The target is a DUF3757 domain-containing protein from Pseudomonas.

Target sequence: MLKHVMCMLVLVVCMAGQAQGNQFCPDKSKIQTGTGYFQYQASGVLWQGPKVEPGEFIHAFSGAVFAPQKGDDRRSGLVEKCVYTNQRDELVVLRPCLSDVASSMSLADSLHWERENTSFDQLVYLCKENQPGNCAFNVKDNRR

Starting binder: LRERFRRAFNSLDPAERERIARRFGYDPDYRRRDERRYAYDRIVQSLYEQLSFFAPGLLARLAA

This is the structural model for those sequences.
């Protein structure tokens, strides 16, 4: 019996372009204050927060907001806000500033990002978690 | 609760309102033109929503 064509369809498994790991809002311990602003830079994203008030520090991560570029598309948009509270339970919001090579973001899981309509009939996805590691996304490498 | 928050927020000094809005990540440059009034109403509603999502304890204190 001739061994034939049991073509090992195993060759399609290597997806060479998926080497990027998941990304997250900065852990509170990594957020820098040396410029007078709450800031953190990683992976082509500058997370820019407000001016640091005297004695102010970030106490907790409260969640994140993803705004689709179009409709309800989880695969193209921005994590537009990383939301924290300070020691007085006041909001501190960090917003992304993307580099030239990083132009959009996509949600990395379906478990923690919940669909929500805002009062302006805009759709967002909310991640209401106390650990940034539960609000996973990816930053896309997007050539112009 | 939304209407009580709106009245409480509107009763703050303008500087305090701006400080809170900026901390929610609103860019002051959007406020300098004819959009100032419309942007303000949207900021107030957006603050209410985000506070209700992420800091309901703070929302309750502000609306008290």
């Amino acid at each position: 019996m001739l061994k034939h064509v049991m073509c090992m369809l195993v060759l399609v498994v290597c997806m060479a372009g998926q080497a990027q790991g998941n990304q997250f809002c900065p852990d509170k311990s990594k957020i820098q204050t040396g410029t007078g602003y709450f800031q953190y830079q990683a992976s082509g994203v500058l997370w820019q927060g407000p001016k640091v008030e005297p004695g102010e520090f970030i106490h907790a991560f409260s969640g994140a907001v993803f705004a689709p570029q179009k409709g309800d598309d989880r695969r193209s948009g921005l994590v537009e806000k990383c939301v924290y509270t300070n020691q007085r339970d006041e909001l501190v919001v960090l917003r992304p500033c993307l580099s030239d090579v990083a132009s959009s973001m996509s949600l990395a899981d379906s478990l923690h990002w919940e669909r929500e309509n805002t009062s302006f009939d805009q759709l967002v996805y909310l991640c209401k978690e106390n650990q940034p590691g539960n609000c996973a996304f990816n930053v896309k490498d997007n050539r112009r | 609760l939304r209407e009580r928050f709106r009245r409480a927020f509107n009763s703050l000094d303008p500087a305090e309102r701006e400080r809170i809005a900026r901390r929610f990540g609103y860019d002051p440059d959007y406020r300098r033109r004819d959009e100032r009034r419309y942007a303000y109403d949207r900021i107030v509603q957006s603050l209410y929503e985000q506070l209700s999502f992420f800091a309901p304890g703070l929302l309750a204190r502000l609306a008290a």

All structures and outcomes here are predicted by computation, and none has been measured.

## Variant 1: L58E

Does L58E, in the binder's fourth helix, hurt binding?

Prediction: No, it helps, and the variant becomes the baseline. Like the leucine, the glutamate rests against target E90, but it also hydrogen-bonds to the backbone of target L91. Binder R23 gains a bond to that backbone too. A polar tip probably suits this exposed stretch of strand.

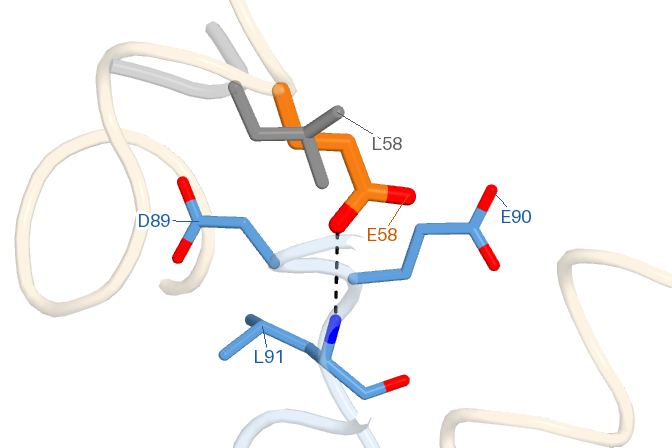
L58E beside target D89, E90 and L91, with the old side chain gray, the new one orange and target residues blue. In every panel, a dashed line is a polar contact in that particular model; a bond that most other predictions lack is treated as absent in the text.

## Variant 2: Q50V

Does Q50V, in helix 3, compromise binding relative to the baseline?

Prediction: No, it roughly matches the baseline and is not kept. Both residues lie against target K81, so the glutamine's amide seems dispensable.

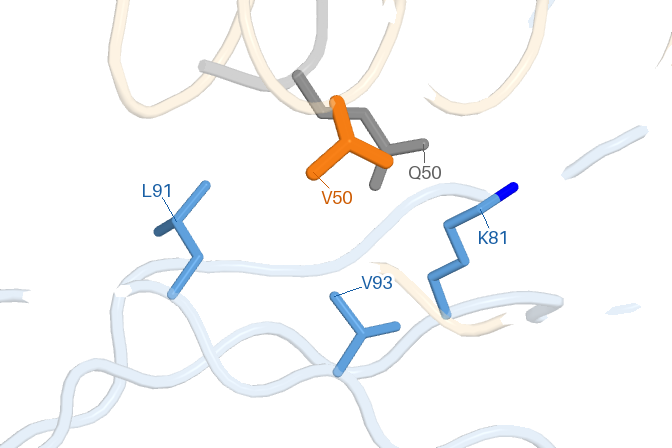
Q50V with target K81, L91 and V93.

## Variant 3: R19S, S46A, E49L

With R19S, S46A and E49L, is binding better, worse or the same?

Prediction: Far worse, with no reliable placement on the target. In the baseline, binder R19 forms a salt bridge with target E53, binder S46 grazes target K81, and binder E49 hydrogen-bonds to the side chain and backbone of target S119. Leucine cannot supply those bonds, a plausible cost, though the edits are not separated.

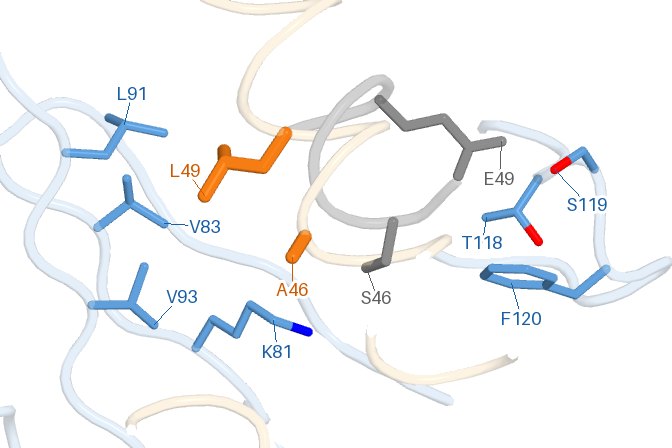
E49L and S46A, overlaid on the baseline pose, near target K81, T118, S119 and F120.

## Variant 4: R23M, R42L, E49R

Do R23M, R42L and E49R hurt binding?

Prediction: Yes, badly, and the pose becomes uncertain. Binder R23 in helix 2 normally contacts target P50, L91 and V93, while binder R42 leans on target F120. The charge that faces target S119 from binder position 49 is also reversed. Any of these changes could contribute.

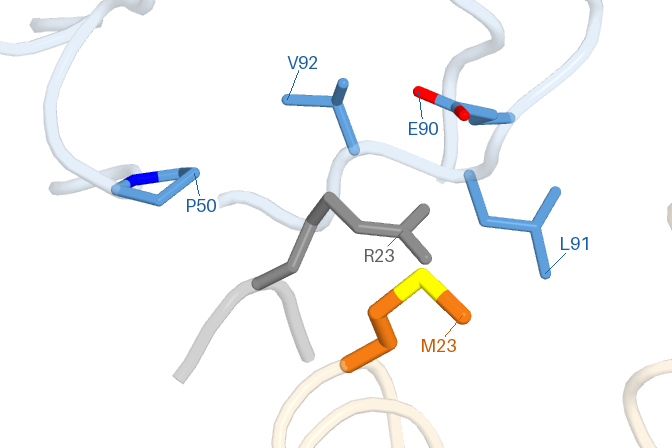
R23M with target P50, E90, L91 and V92.

## Variant 5: G25Y, Q50W, F54L, R61D

Do G25Y, Q50W, F54L and R61D compromise binding?

Prediction: Yes, and no dependable pose emerges. Binder F54 in helix 3 covers target S62, G63, V65, V83 and L91, a patch leucine may underfill. Alternatively, the new rings could crowd target R95 and K81, or the aspartate could repel target D89 and E90.

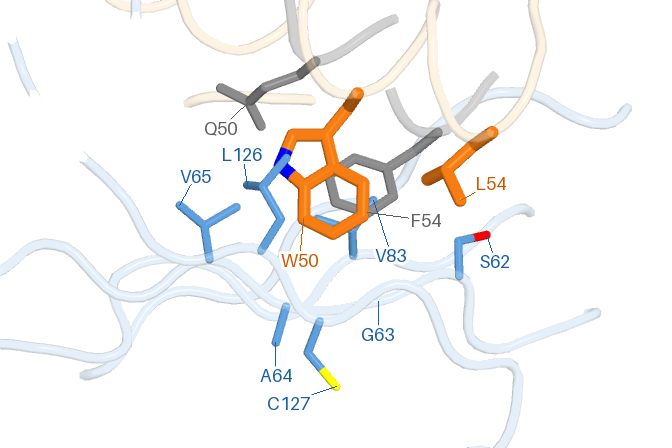
F54L and Q50W with target S62, G63, V65 and V83.

## Variant 6: R22E, Q45D, Q50V, F53R

Is the variant with R22E, Q45D, Q50V and F53R better, worse or the same?

Prediction: Better, and all four edits enter the baseline. Binder R53 in helix 3 keeps the phenylalanine's contact with target L126, adds a salt bridge to target E116, and bonds through its backbone to target K128. Binder D45 loses the glutamine's bond to target S119, while positions 22 and 50 keep similar contacts. Arginine's long stem and charged tip look well matched, but no single edit can claim the gain.

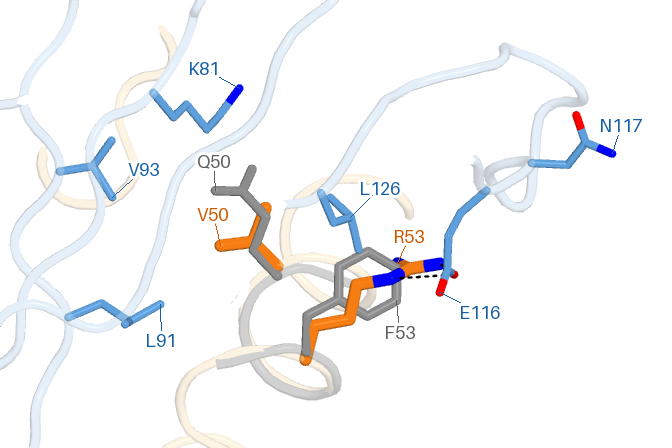
F53R and Q50V with target K81, E116 and L126.

## Variant 7: F24I, G25A, F54L

Do F24I, G25A and F54L hurt binding?

Prediction: Yes, severely, leaving no trustworthy pose. In the baseline, binder F24 sits on target L91, and G25 in the following loop skims target V93 and R95. Both variants that replace G25 and F54 together lose ground, suggesting that the flexible glycine, the broad ring or both matter. Isoleucine may add its own cost.

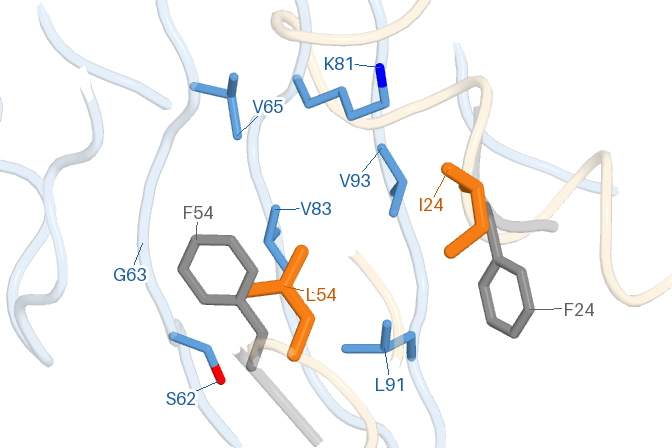
F54L and F24I, overlaid on the baseline pose, near target V65, V83, L91 and V93.

## Variant 8: R23M

Does R23M alone compromise binding?

Prediction: Yes, greatly, and the binder has no convincing placement. Its R23 lies on target P50, bonds to the backbone of target K51, forms salt bridges with target E53 and E56, and pairs backbones with target V93. Methionine offers a similar stem without the charge, so the polar head appears essential.

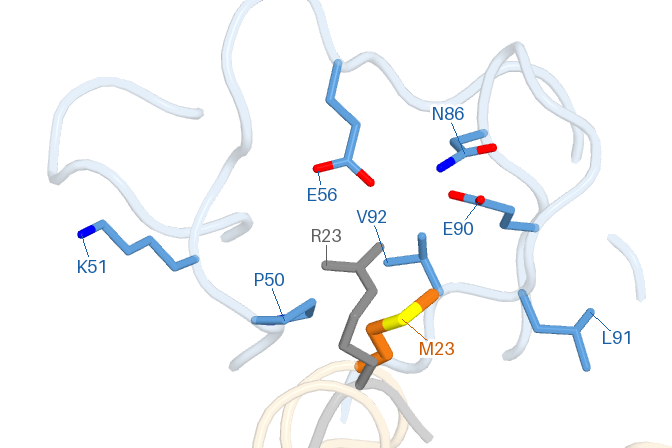
R23M with target P50, K51, E56 and L91.

## Variant 9: S46T, R53M, E58V

Do S46T, R53M and E58V leave binding better, worse or the same?

Prediction: Worse. Binder M53 keeps target L126 and K128 but loses the salt bridge to target E116. Binder V58 gives up both target E90 and the L91 backbone bond, and position 46 stays marginal. The loss at 58 fits the earlier benefit of glutamate, without proving it the cause.

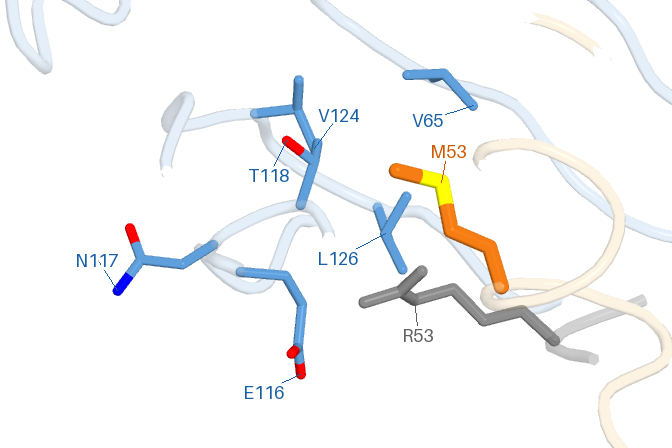
R53M with target E116, N117 and L126.

## Variant 10: F24L

Does F24L, in helix 2, hurt binding?

Prediction: No, it helps greatly and joins the baseline. Leucine touches target L91 just as phenylalanine does, but its surroundings change: binder Y26 gains a hydrogen bond to target K81, and binder F54 reaches target L91. Binder R23 loses its bond to target K51. Leucine's particular shape may let its neighbors settle more closely.

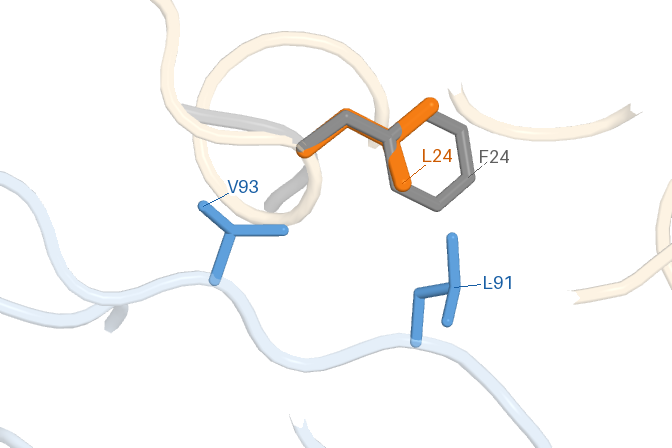
F24L with target L91 and V93.

## Variant 11: L24M, E49D, L51Y, E58R

Do L24M, E49D, L51Y and E58R compromise binding?

Prediction: Yes, heavily. Binder M24 and Y51 still touch target L91, and D49 keeps the bonds to target S119. Binder R58 trades the L91 backbone bond for a salt bridge with target E90, and binder F54 slips off L91. Fit around that leucine may suffer, but the contacts hardly explain so large a drop.

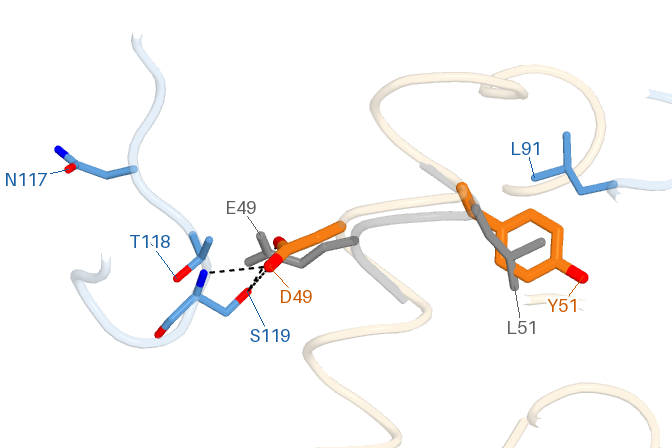
E49D and L51Y with target L91, T118 and S119.

## Variant 12: R53L

Is the R53L variant better, worse or the same?

Prediction: About the same, so arginine stays. Leucine keeps the packing on target L126 and the backbone bond to target K128. It loses a bond to the backbone of target N117, and binder Y26 leaves target K81. Charge therefore seems optional at binder position 53.

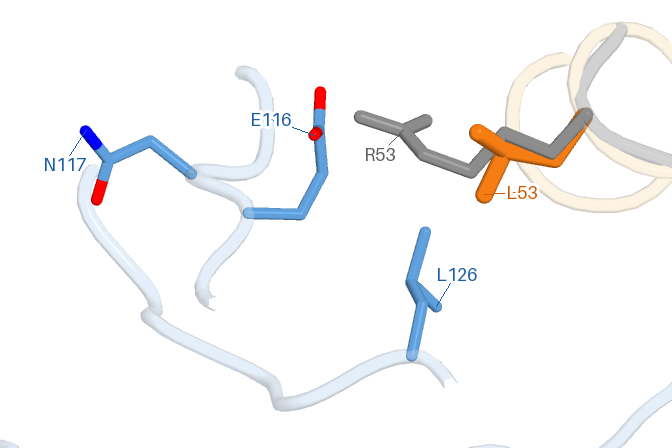
R53L with target E116, N117 and L126.

## Variant 13: R33E, S52A, A55G

Do R33E, S52A and A55G hurt binding?

Prediction: No, they help, and all three are carried forward. Binder positions 33, in a loop, and 52, in helix 3, make no lasting target contact, while G55 eases away from target L91. Binder R61 gains bonds to the backbones of target R88 and D89, and R23 regains target K51. The benefit may be indirect, perhaps through the loop leading into helix 4.

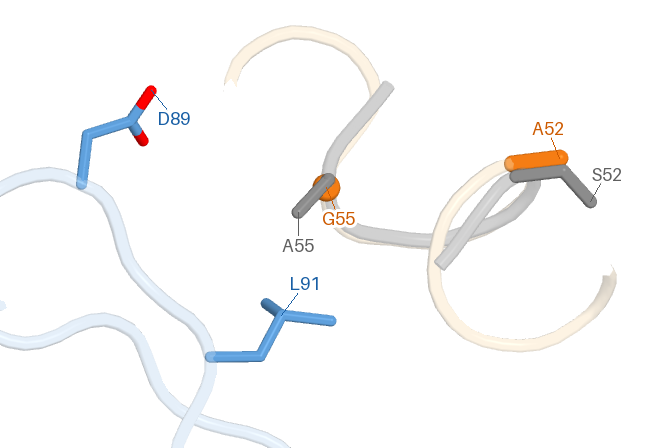
A55G and S52A with target D89 and L91.

## Variant 14: G25E

Does G25E compromise binding?

Prediction: Yes. The glutamate forms a salt bridge with target K81, but the glycine's backbone bond to target R95 disappears, as does binder Y26's packing on K81. This loop probably needs glycine's small size or flexibility more than a new charge pair.

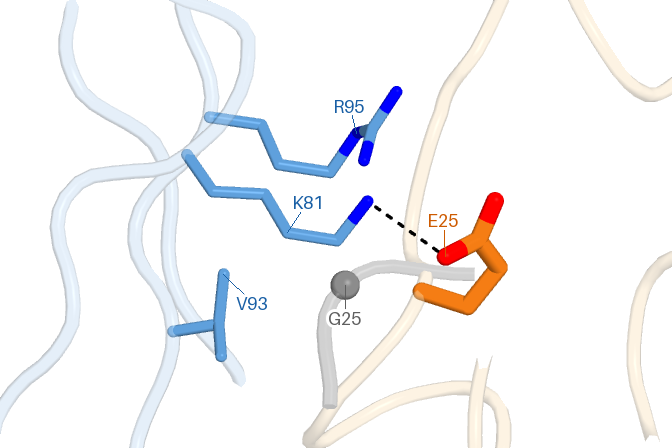
G25E with target K81, V93 and R95.

## Variant 15: A39G, S46A, A63V

With A39G, S46A and A63V, is binding better, worse or the same?

Prediction: About the same, and none is kept. Binder positions 39 and 63, in helices 3 and 4, stay clear of the target, while A46 picks up a contact with target F120.

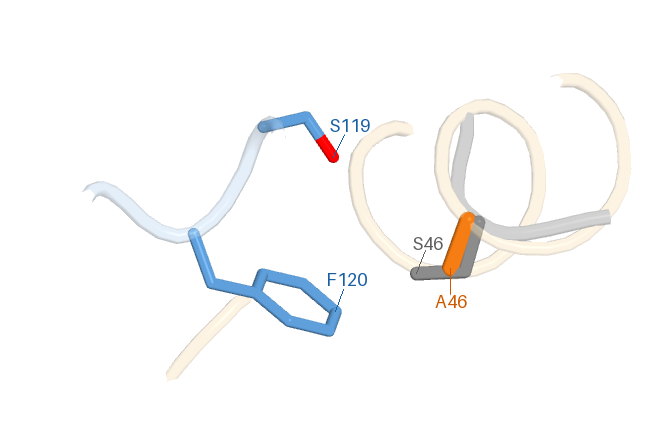
S46A with target S119 and F120.

## Variant 16: S46A

Does S46A alone hurt binding?

Prediction: No, binding is essentially unchanged, and the baseline stands. Alanine again touches target F120 where serine has no stable contact, but this small addition seems to count for little.

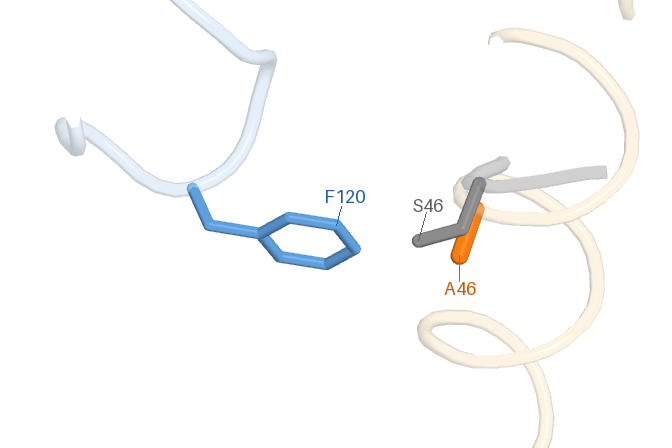
S46A with target F120.

## What the target asks of a binder

The best design is variant 13, carrying R22E, F24L, R33E, Q45D, Q50V, S52A, F53R, A55G and L58E. It has a confidently modelled interface and is predicted to bind far better than the starting design.

Final binder: LRERFRRAFNSLDPAERERIAERLGYDPDYRREDERRYAYDRIVDSLYEVLARFGPGELARLAA

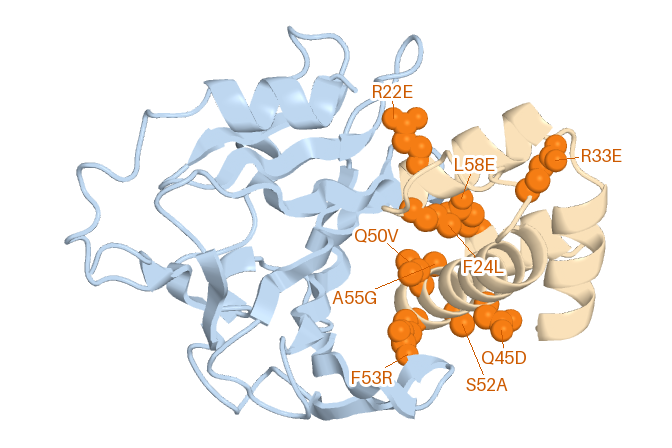
The final complex, with the target pale blue, the binder pale orange and side chains that differ from the start as orange spheres.

Single edits give the clearest guidance. The predictions favor arginine at binder position 23, reaching target E53 and E56, and leucine at 24, against target L91. They favor glycine at 25, bonding to target R95, and glutamate at 58, bonding to the L91 backbone.

Combined edits suggest, less firmly, keeping binder F54 over target V65 and V83 and binder E49 at target S119. Position 53 accepts arginine or leucine against target L126, and positions 46 and 50 tolerate modest swaps.

The predictions argue against removing R23's charge, adding a side chain at 25, or exchanging backbone hydrogen bonds for salt bridges. Both variants that make that exchange fare worse in the model.